Minibinder design against the Arsenophonus Cro regulator

The starting design is a helical minibinder of 93 residues that sits against the DNA-binding transcriptional regulator Cro from Arsenophonus. All structures here are modelled, and the effects on binding are predicted from those models, not measured.

Target sequence: MYKSYVIKYFNSAAALARTLNINRASISTWNEIIPEKRALQIERITAGALTYDPALYIKSPFTQNKSSKTEYCNKETNIGLAKCENF

Starting binder: SPLSPAAEAEYDRNEREMDRLMRRLRRLVEASERGEPVDLAALVRNTRRFLERMEPFDDNPEVARAMRRSIRNGDYARLIRILRRIVDSYPNQ

Co-folded model of the target and the binder:
Amino acid sequence: MYKSYVIKYFNSAAALARTLNINRASISTWNEIIPEKRALQIERITAGALTYDPALYIKSPFTQNKSSKTEYCNKETNIGLAKCENF
Amino acid sequence: SPLSPAAEAEYDRNEREMDRLMRRLRRLVEASERGEPVDLAALVRNTRRFLERMEPFDDNPEVARAMRRSIRNGDYARLIRILRRIVDSYPNQ
């Protein structure tokens, strides 16, 4: 489930946060692919208008970091090495 | 979901406190970016308050862990980098 689509459906991050009963700051820590448990919750809240897609949450040791925003710290832009990858 | 009026008021209060906290953290990050002295005691205090308010709703505990580790190790340059991304991503709405 994509963060931009969910925010658009709820009209704002503030409305989304209120609906989920979380703070807006929690949303600022999300990747474009939102946390799996929130995708499941949003599917239930929207009665399937937004759908959980399990293909976005593939559990492979090599693809698990794909949902990590910091995996792109490559050799040439490698600032703060392994640290950068942890956010 | 329908909250009671008391629960709704508590939610709104917590969001206003978070907004104030984010403004304080932003000022500290911006001072660091300008090469100005950073009040490290205020940086640590406000970061701990942020982590406390986030804890009940924290969907990304690895960020919180990195921030706590940075404080523990006195790695304030790393802490400021993490905080910059959080404050820059903080939704206005």

Binder helix 1 lies along target residues Ala17 to Ala25, with acidic side chains facing the target's Arg18 and Arg24. Helix 2 covers target Asn21 to Thr29, and the following loop reaches target Trp30 and Arg38. Helix 4 and the tail meet target Ala13, Arg24 and Ser28. Each step mutates the parent, the best design so far. Residues belong to the binder unless marked as the target's.

Step 1. In Arg69Ser/Gln93Ser, the arginine has no stable target contact, while the glutamine's backbone hydrogen-bonds to target Ala13 and Ala14. The variant's interaction is predicted to keep about the parent's strength. Ser93 only grazes target Ala14 and Arg24, suggesting that the tail's original bonds matter little. The parent stays.

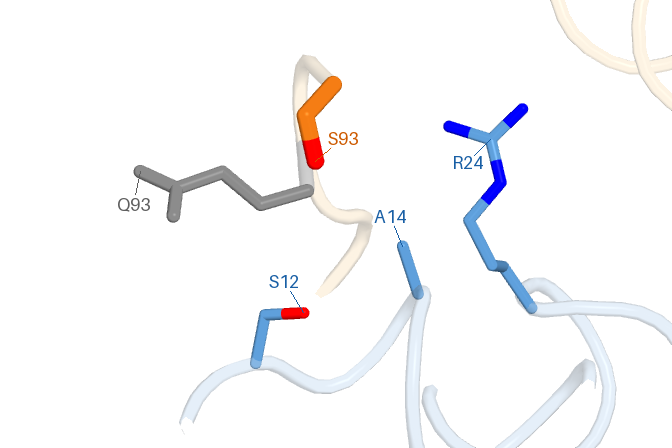
Gln93Ser beside target Ser12, Ala14 and Arg24, with the old side chain gray, the new one orange and target residues blue. Each close-up shows one of several predicted models, with close polar atoms joined by dashes; the discussion ignores those that don't recur across predictions.

Step 2. Leu40Asp changes a helix 2 residue with no lasting target contact. The modelled complex is likely tighter than with the parent. Asp40 does not reach the target either, but the backbones of Phe57 and Asp58 now bond to target Lys37, and Asp59 packs against target Trp30, while some contacts with target Asn23 and Ser26 go. Any benefit appears indirect. Leu40Asp is carried forward.

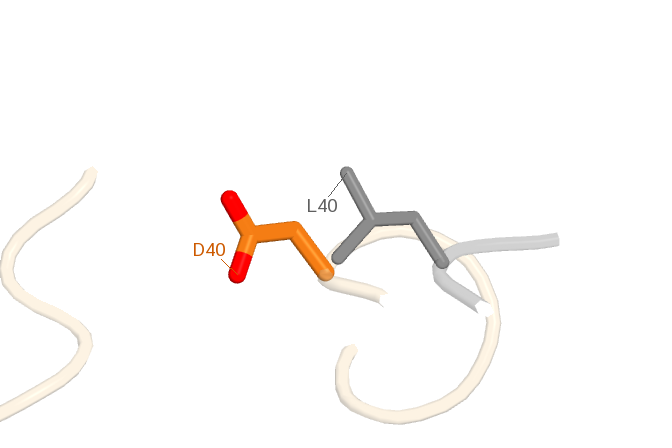
Leu40Asp, with no target residue near enough to draw.

Step 3. Leu3Gln/Tyr11Leu replaces a leucine without stable contacts and a tyrosine that hydrogen-bonds to the backbone of target Ala17, Arg18 and Ile22 and packs against target Arg18 and Asn21. The pair seems to diminish predicted affinity greatly. Neither new residue holds the target, and Asp12 loses its salt bridge to target Arg18. Losing the tyrosine's ring and hydroxyl is the likelier cause, though it is not tested alone. The parent stays.

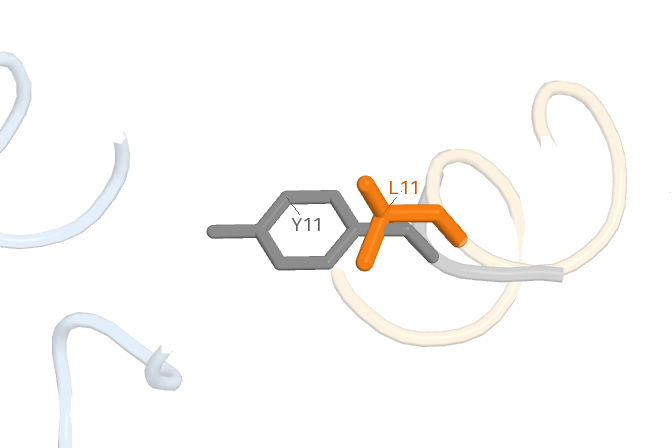
Tyr11Leu, with the old binder laid onto the new pose and no target residue near enough to draw.

Step 4. Tyr90Leu/Pro91Thr alters helix 4, where the tyrosine bonds to target Arg24 and Ser28 and packs against target Arg24 and Ala25, and the proline rests on target Ala13 and Arg24. Computed against the parent, the outcome is strongly negative for binding. The pose shifts, Thr91 loses touch, and Leu90 packs against target Arg24 and Ser28 without hydrogen bonds. The tyrosine's combination of polar and flat surface is probably missed. Neither mutation is kept.

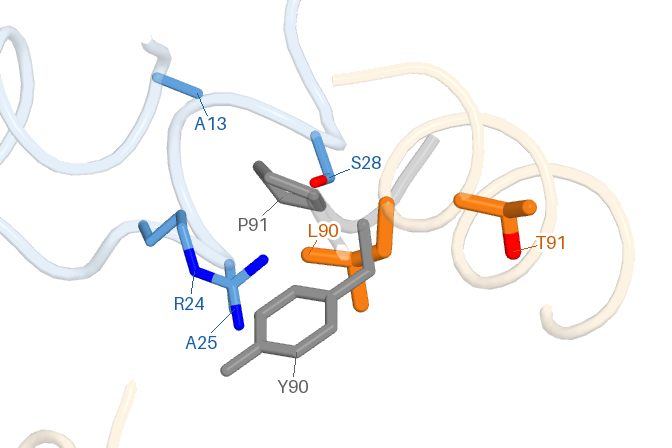
Tyr90Leu/Pro91Thr with target Ala13, Arg24, Ala25 and Ser28.

Step 5. Met54Glu/Tyr90Asn changes the same tyrosine and a methionine lying against target Ala25 and Ser26. From what the model says, the pair likely diminishes binding sharply. Glu54 makes no lasting contact, Asn90 touches only target Ala25, and the binder shifts, breaking hydrogen bonds from Tyr11. Both mutations remove nonpolar surface around target Ala25, so either could be responsible. The parent stays.

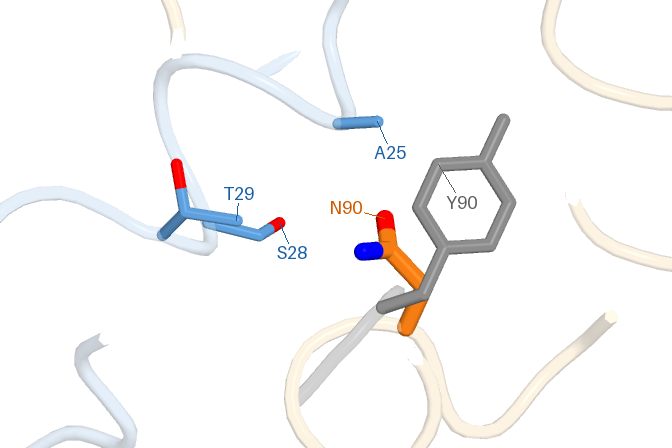
Tyr90Asn with target Ala25, Ser28 and Thr29, the old binder laid onto the new pose.

Step 6. Phe50Ile/Asn60Phe replaces residues that both pack against target Thr29, with the asparagine also bonding to its backbone. The variant's predicted interaction loses much of the parent's strength. Ile50 falls out of contact, Phe60 only brushes target Thr29, Asn31 and Lys83, and nearby backbone bonds to target Lys37 disappear. A shorter side chain at 50 and a bulky nonpolar one at 60 may both fit poorly. The pair is dropped.

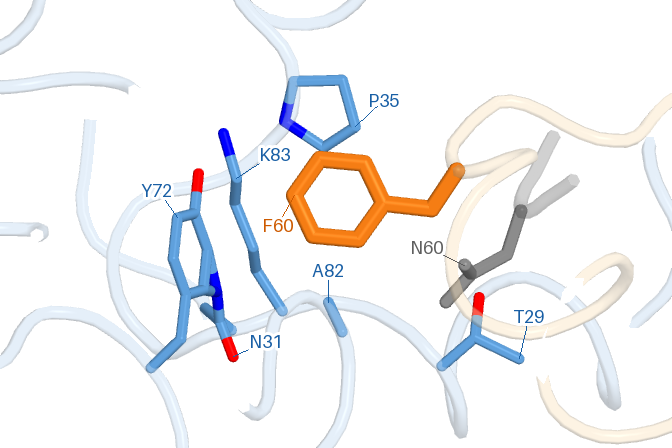
Asn60Phe with target residues including Thr29, Asn31 and Lys83.

Step 7. In Arg53Met/Phe57Tyr, the arginine grazes target Asn23, while the phenylalanine lies against target Ile22, Asn23 and Ser26 and bonds through its backbone to target Lys37. The modelled complex is likely no different in strength from the parent's. Met53 makes no stable contact. Tyr57 keeps the ring packing and adds hydrogen bonds to the target's Asn23 backbone and Arg38, so the site seems to accommodate a hydroxyl. The parent stays.

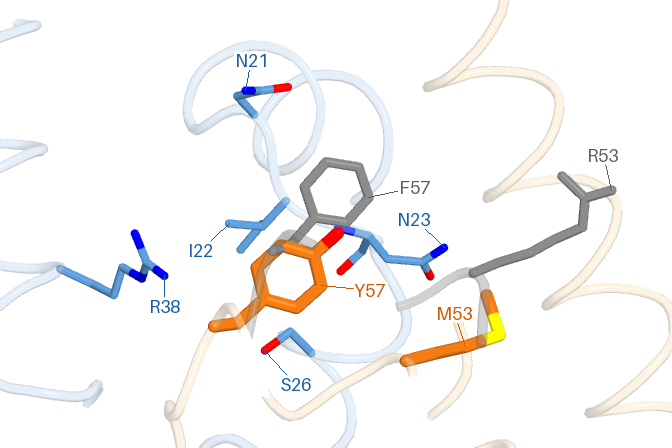
Arg53Met/Phe57Tyr with target Asn21, Ile22, Asn23, Ser26 and Arg38.

Step 8. Asp19Tyr/Asp59Phe replaces two acids. Asp19 pairs with target Arg24, and Asp59 forms salt bridges with target Lys37 and Arg38, hydrogen-bonds to target Ser26 and Trp30, and packs against target Pro35. The pair seems to diminish predicted affinity greatly. In a shifted pose, Tyr19 only skims target Arg24, and Phe59 lies on target Ala25, Ser26 and Thr29. A neutral ring probably cannot stand in for a carboxylate at the target's basic patch. Neither mutation is kept.

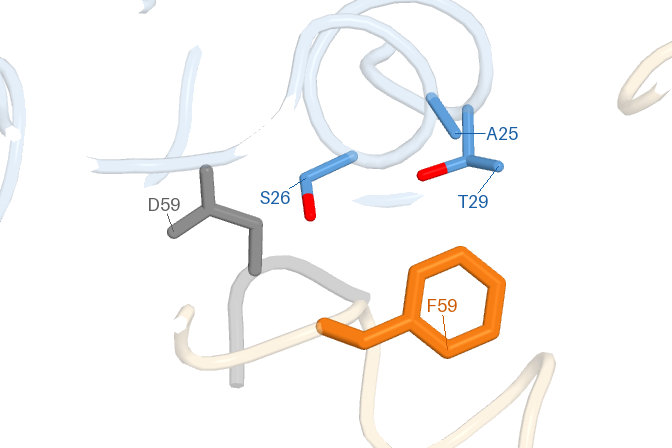
Asp59Phe with target Ala25, Ser26 and Thr29, the old binder laid onto the new pose.

Step 9. Asp12Thr changes the helix 1 aspartate that forms a salt bridge with target Arg18. Computed against the parent, the outcome is strongly negative for binding. Thr12 has no lasting contact, and neighboring Tyr11 loses its hold on target Ala17 and Asn21. This mutation comes alone, so the loss traces to position 12, where the charge pair may also steady the tyrosine. The parent stays.

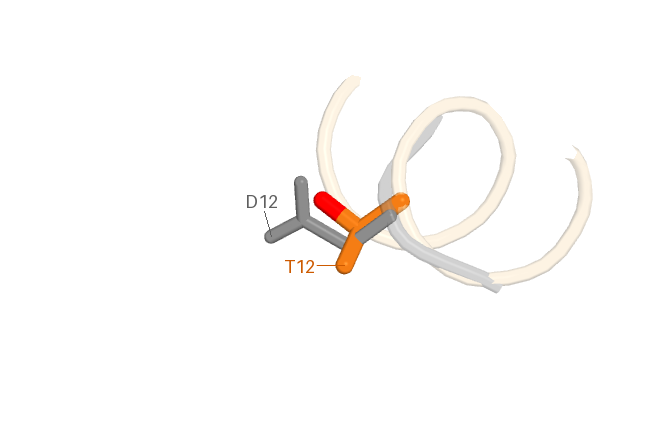
Asp12Thr, with the old binder laid onto the new pose and no target residue near enough to draw.

Step 10. Asp59Leu/Asn60His alters the loop residues that bind target Lys37 and Arg38 and the target's Thr29 backbone, respectively. From what the model says, the pair likely diminishes binding severely. The variant cannot be placed reliably, so its contacts are unknown. Losing the charge at 59 is a plausible cause, as in step 8, but histidine may contribute. The pair is dropped.

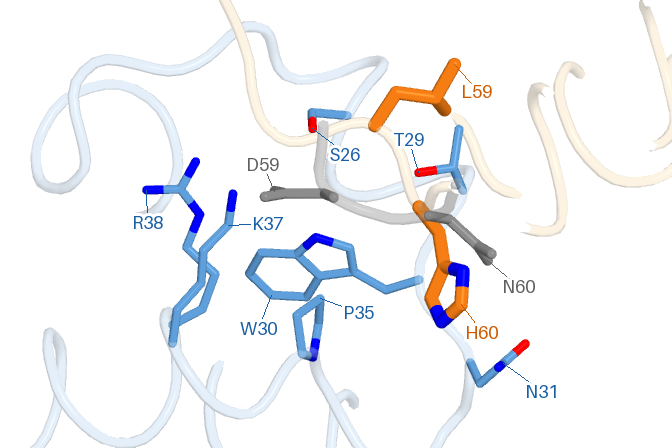
Asp59Leu/Asn60His laid onto the parent's pose, with target residues including Thr29, Trp30, Lys37 and Arg38.

Step 11. In Glu8Lys/Glu15Pro, Glu8 grazes target Arg18, and Glu15 bonds to both the side chain and backbone of target Arg24. The predicted interaction is far weaker than the parent's. No trustworthy pose emerges. Proline may distort helix 1, and lysine brings positive charge toward a target arginine, but these effects cannot be separated. The parent stays.

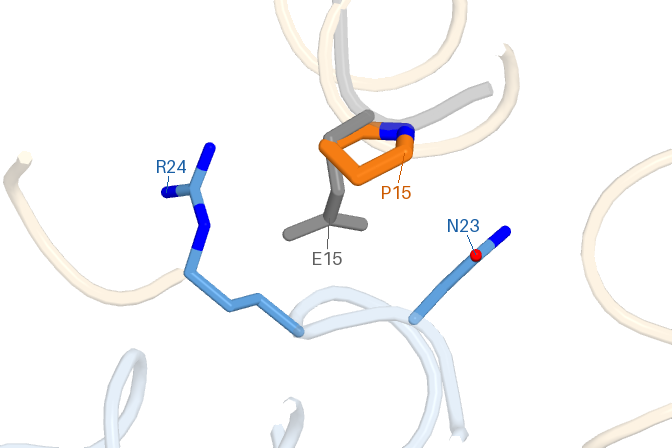
Glu15Pro laid onto the parent's pose, with target Asn23 and Arg24.

Step 12. Met54Leu/Phe57Tyr changes the methionine on target Ala25 and Ser26 and the ring on target Ile22, Asn23 and Ser26. The modelled complex is likely tighter than with the parent. Leu54 keeps the methionine's contacts, Tyr57 adds a hydrogen bond to the target's Asn23 backbone, and Glu15 also bonds to that target residue. Preserved packing with extra polar contact may explain the gain, although Tyr57 brought none alongside Met53 in step 7. Both mutations are carried forward.

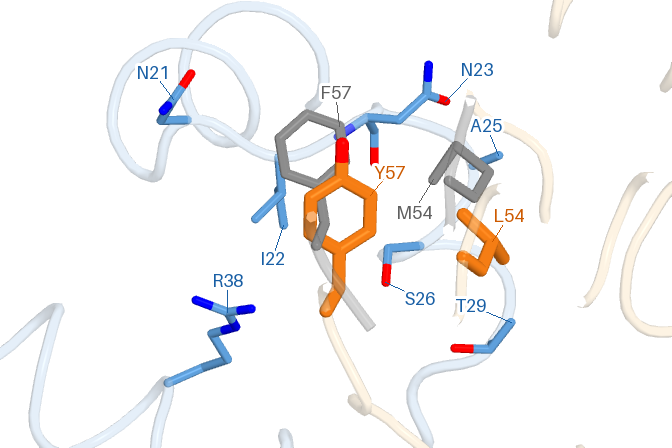
Met54Leu/Phe57Tyr with target residues including Ile22, Asn23, Ala25 and Ser26.

Step 13. Val63Leu/Pro91Glu replaces a valine touching target Phe87 and the proline on target Ala13 and Arg24. The pair seems to enhance predicted affinity. Leu63 now packs against target Thr29, while Glu91 has no stable contact. Ser89 gains a hydrogen bond to target Lys3 and the Tyr90 backbone gains one to target Arg24, though Glu15 loses its salt bridge there. Leucine's longer reach or a resettled helix 4 could be responsible. Both mutations are carried forward.

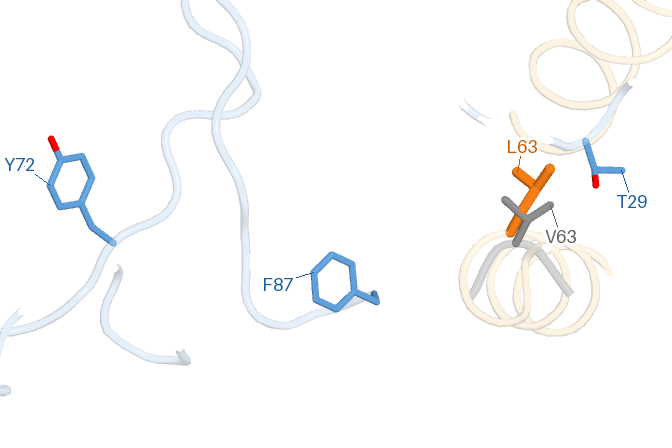
Val63Leu with target Thr29, Tyr72 and Phe87.

Step 14. Leu54Met/Ser89Asp restores methionine over target Ala25 and Ser26 and replaces the serine touching target Lys3 and Ser28. Computed against the parent, the outcome is about flat for binding. Met54 packs as leucine did, and Asp89 forms a salt bridge with target Lys3 and a hydrogen bond to target Ser28. These may just repay the cost of stripping water from a charge, or offset a loss at 54. The parent stays.

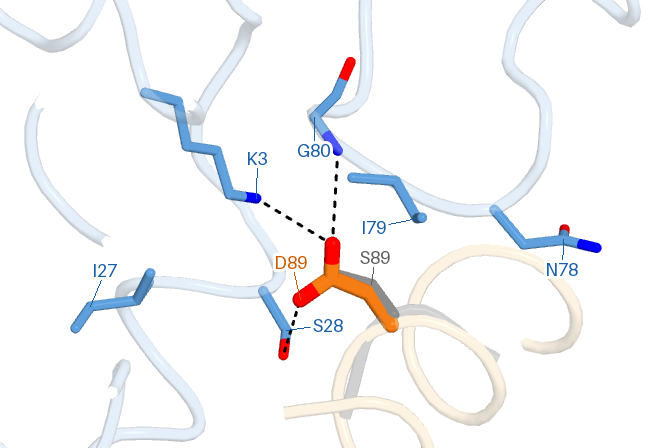
Ser89Asp with target residues including Lys3, Ile27 and Ser28, the old binder laid onto the new pose.

Step 15. Leu54Phe puts a ring in place of the leucine on target Ala25 and Ser26. From what the model says, it likely diminishes binding. The pose shifts, Phe54 lies against target Ser26 and Thr29, and Asp59 loses its hydrogen bond to target Ser26. The ring appears too bulky for a site that takes leucine or methionine. The mutation is dropped.

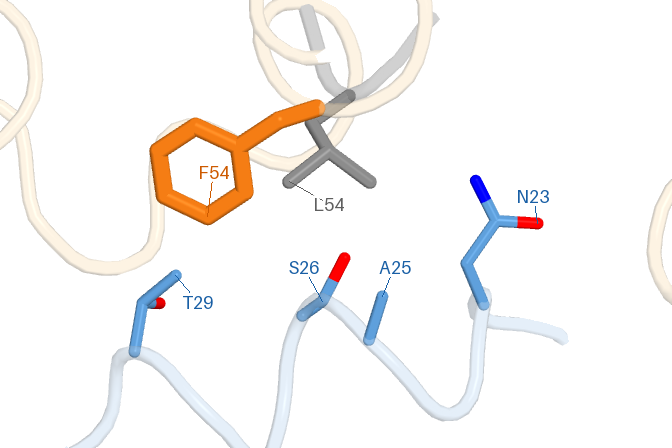
Leu54Phe with target Asn23, Ala25, Ser26 and Thr29.

Step 16. Asp19Lys/Arg65Lys reverses the charge paired with target Arg24 and replaces an arginine that brushes target Phe87. The variant's interaction is predicted to keep roughly the parent's strength. Neither lysine holds the target. The Asp19 salt bridge thus seems dispensable, which points toward Asp59Phe as the main problem in step 8. The parent stays.

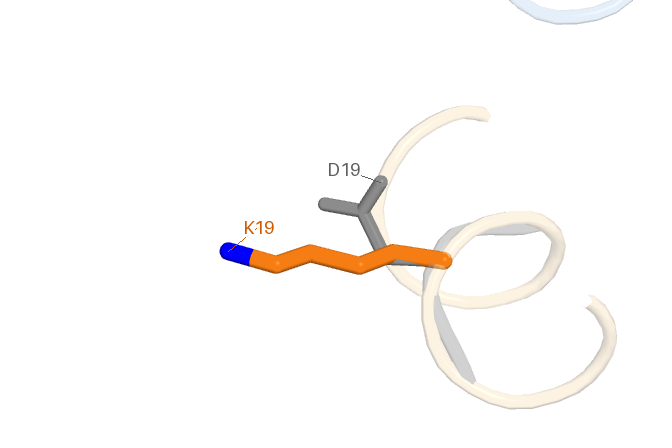
Asp19Lys, with the old binder laid onto the new pose and no target residue near enough to draw.

Step 17. In Asn60Thr/Arg69Tyr, the asparagine bonds to the backbone of target Thr29, and the arginine skims target Asn86. The modelled complex is likely about as tight as the parent's. Thr60 hydrogen-bonds to target Thr29 and packs against it and target Trp30, while Tyr69 makes no lasting contact. Another small polar residue apparently serves at 60. The parent stays.

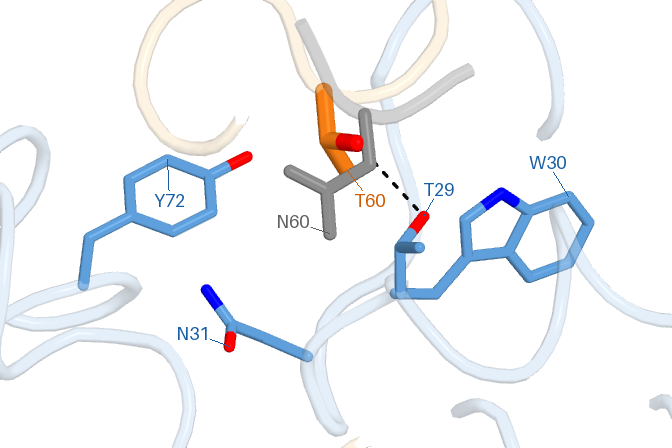
Asn60Thr with target Thr29, Trp30, Asn31 and Tyr72.

The best design comes from step 13 and carries Leu40Asp/Met54Leu/Phe57Tyr/Val63Leu/Pro91Glu. Its interface is modelled with confidence, and it is predicted to bind far better than the starting design.

Final binder: SPLSPAAEAEYDRNEREMDRLMRRLRRLVEASERGEPVDDAALVRNTRRFLERLEPYDDNPELARAMRRSIRNGDYARLIRILRRIVDSYENQ

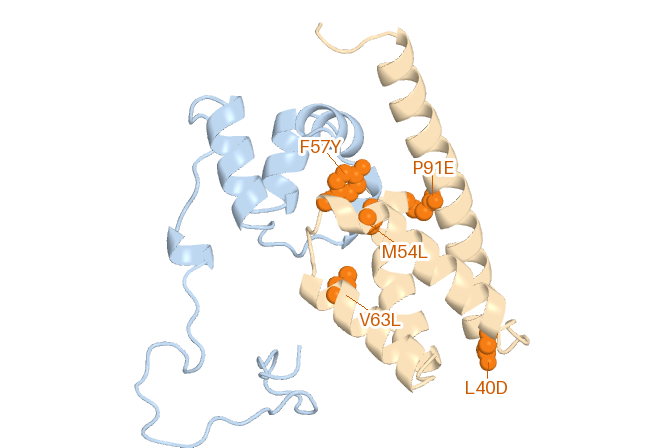
The final complex, with the target pale blue, the binder pale orange and side chains that differ from the start as orange spheres.

Against this target, the predictions favor acids at particular basic sites: Asp12 against target Arg18, and Asp59 against target Lys37 and Arg38. Asp12 has the most direct support, since Asp59 changes only in paired mutations. Charge pairing is not equally useful everywhere, as removing it at 19 or adding it at 89 makes little predicted difference in the pairs tried.

The predictions also favor tyrosines at 11 and 90, which combine packing with hydrogen bonds around target Arg18 and Arg24, and an aromatic ring at 57 over target Ile22 to Ser26. Position 54 suits leucine or methionine. Around target Thr29, the favored arrangement is Phe50, Leu63 and a small polar residue at 60. Asp40 is favored for reasons that direct contacts do not explain.

The models argue against threonine at 12 and phenylalanine at 54. On evidence from paired mutations, they also disfavor nonpolar residues at 59, charge at 54, rings at 60, smaller replacements for Tyr11 or Tyr90, and proline within helix 1.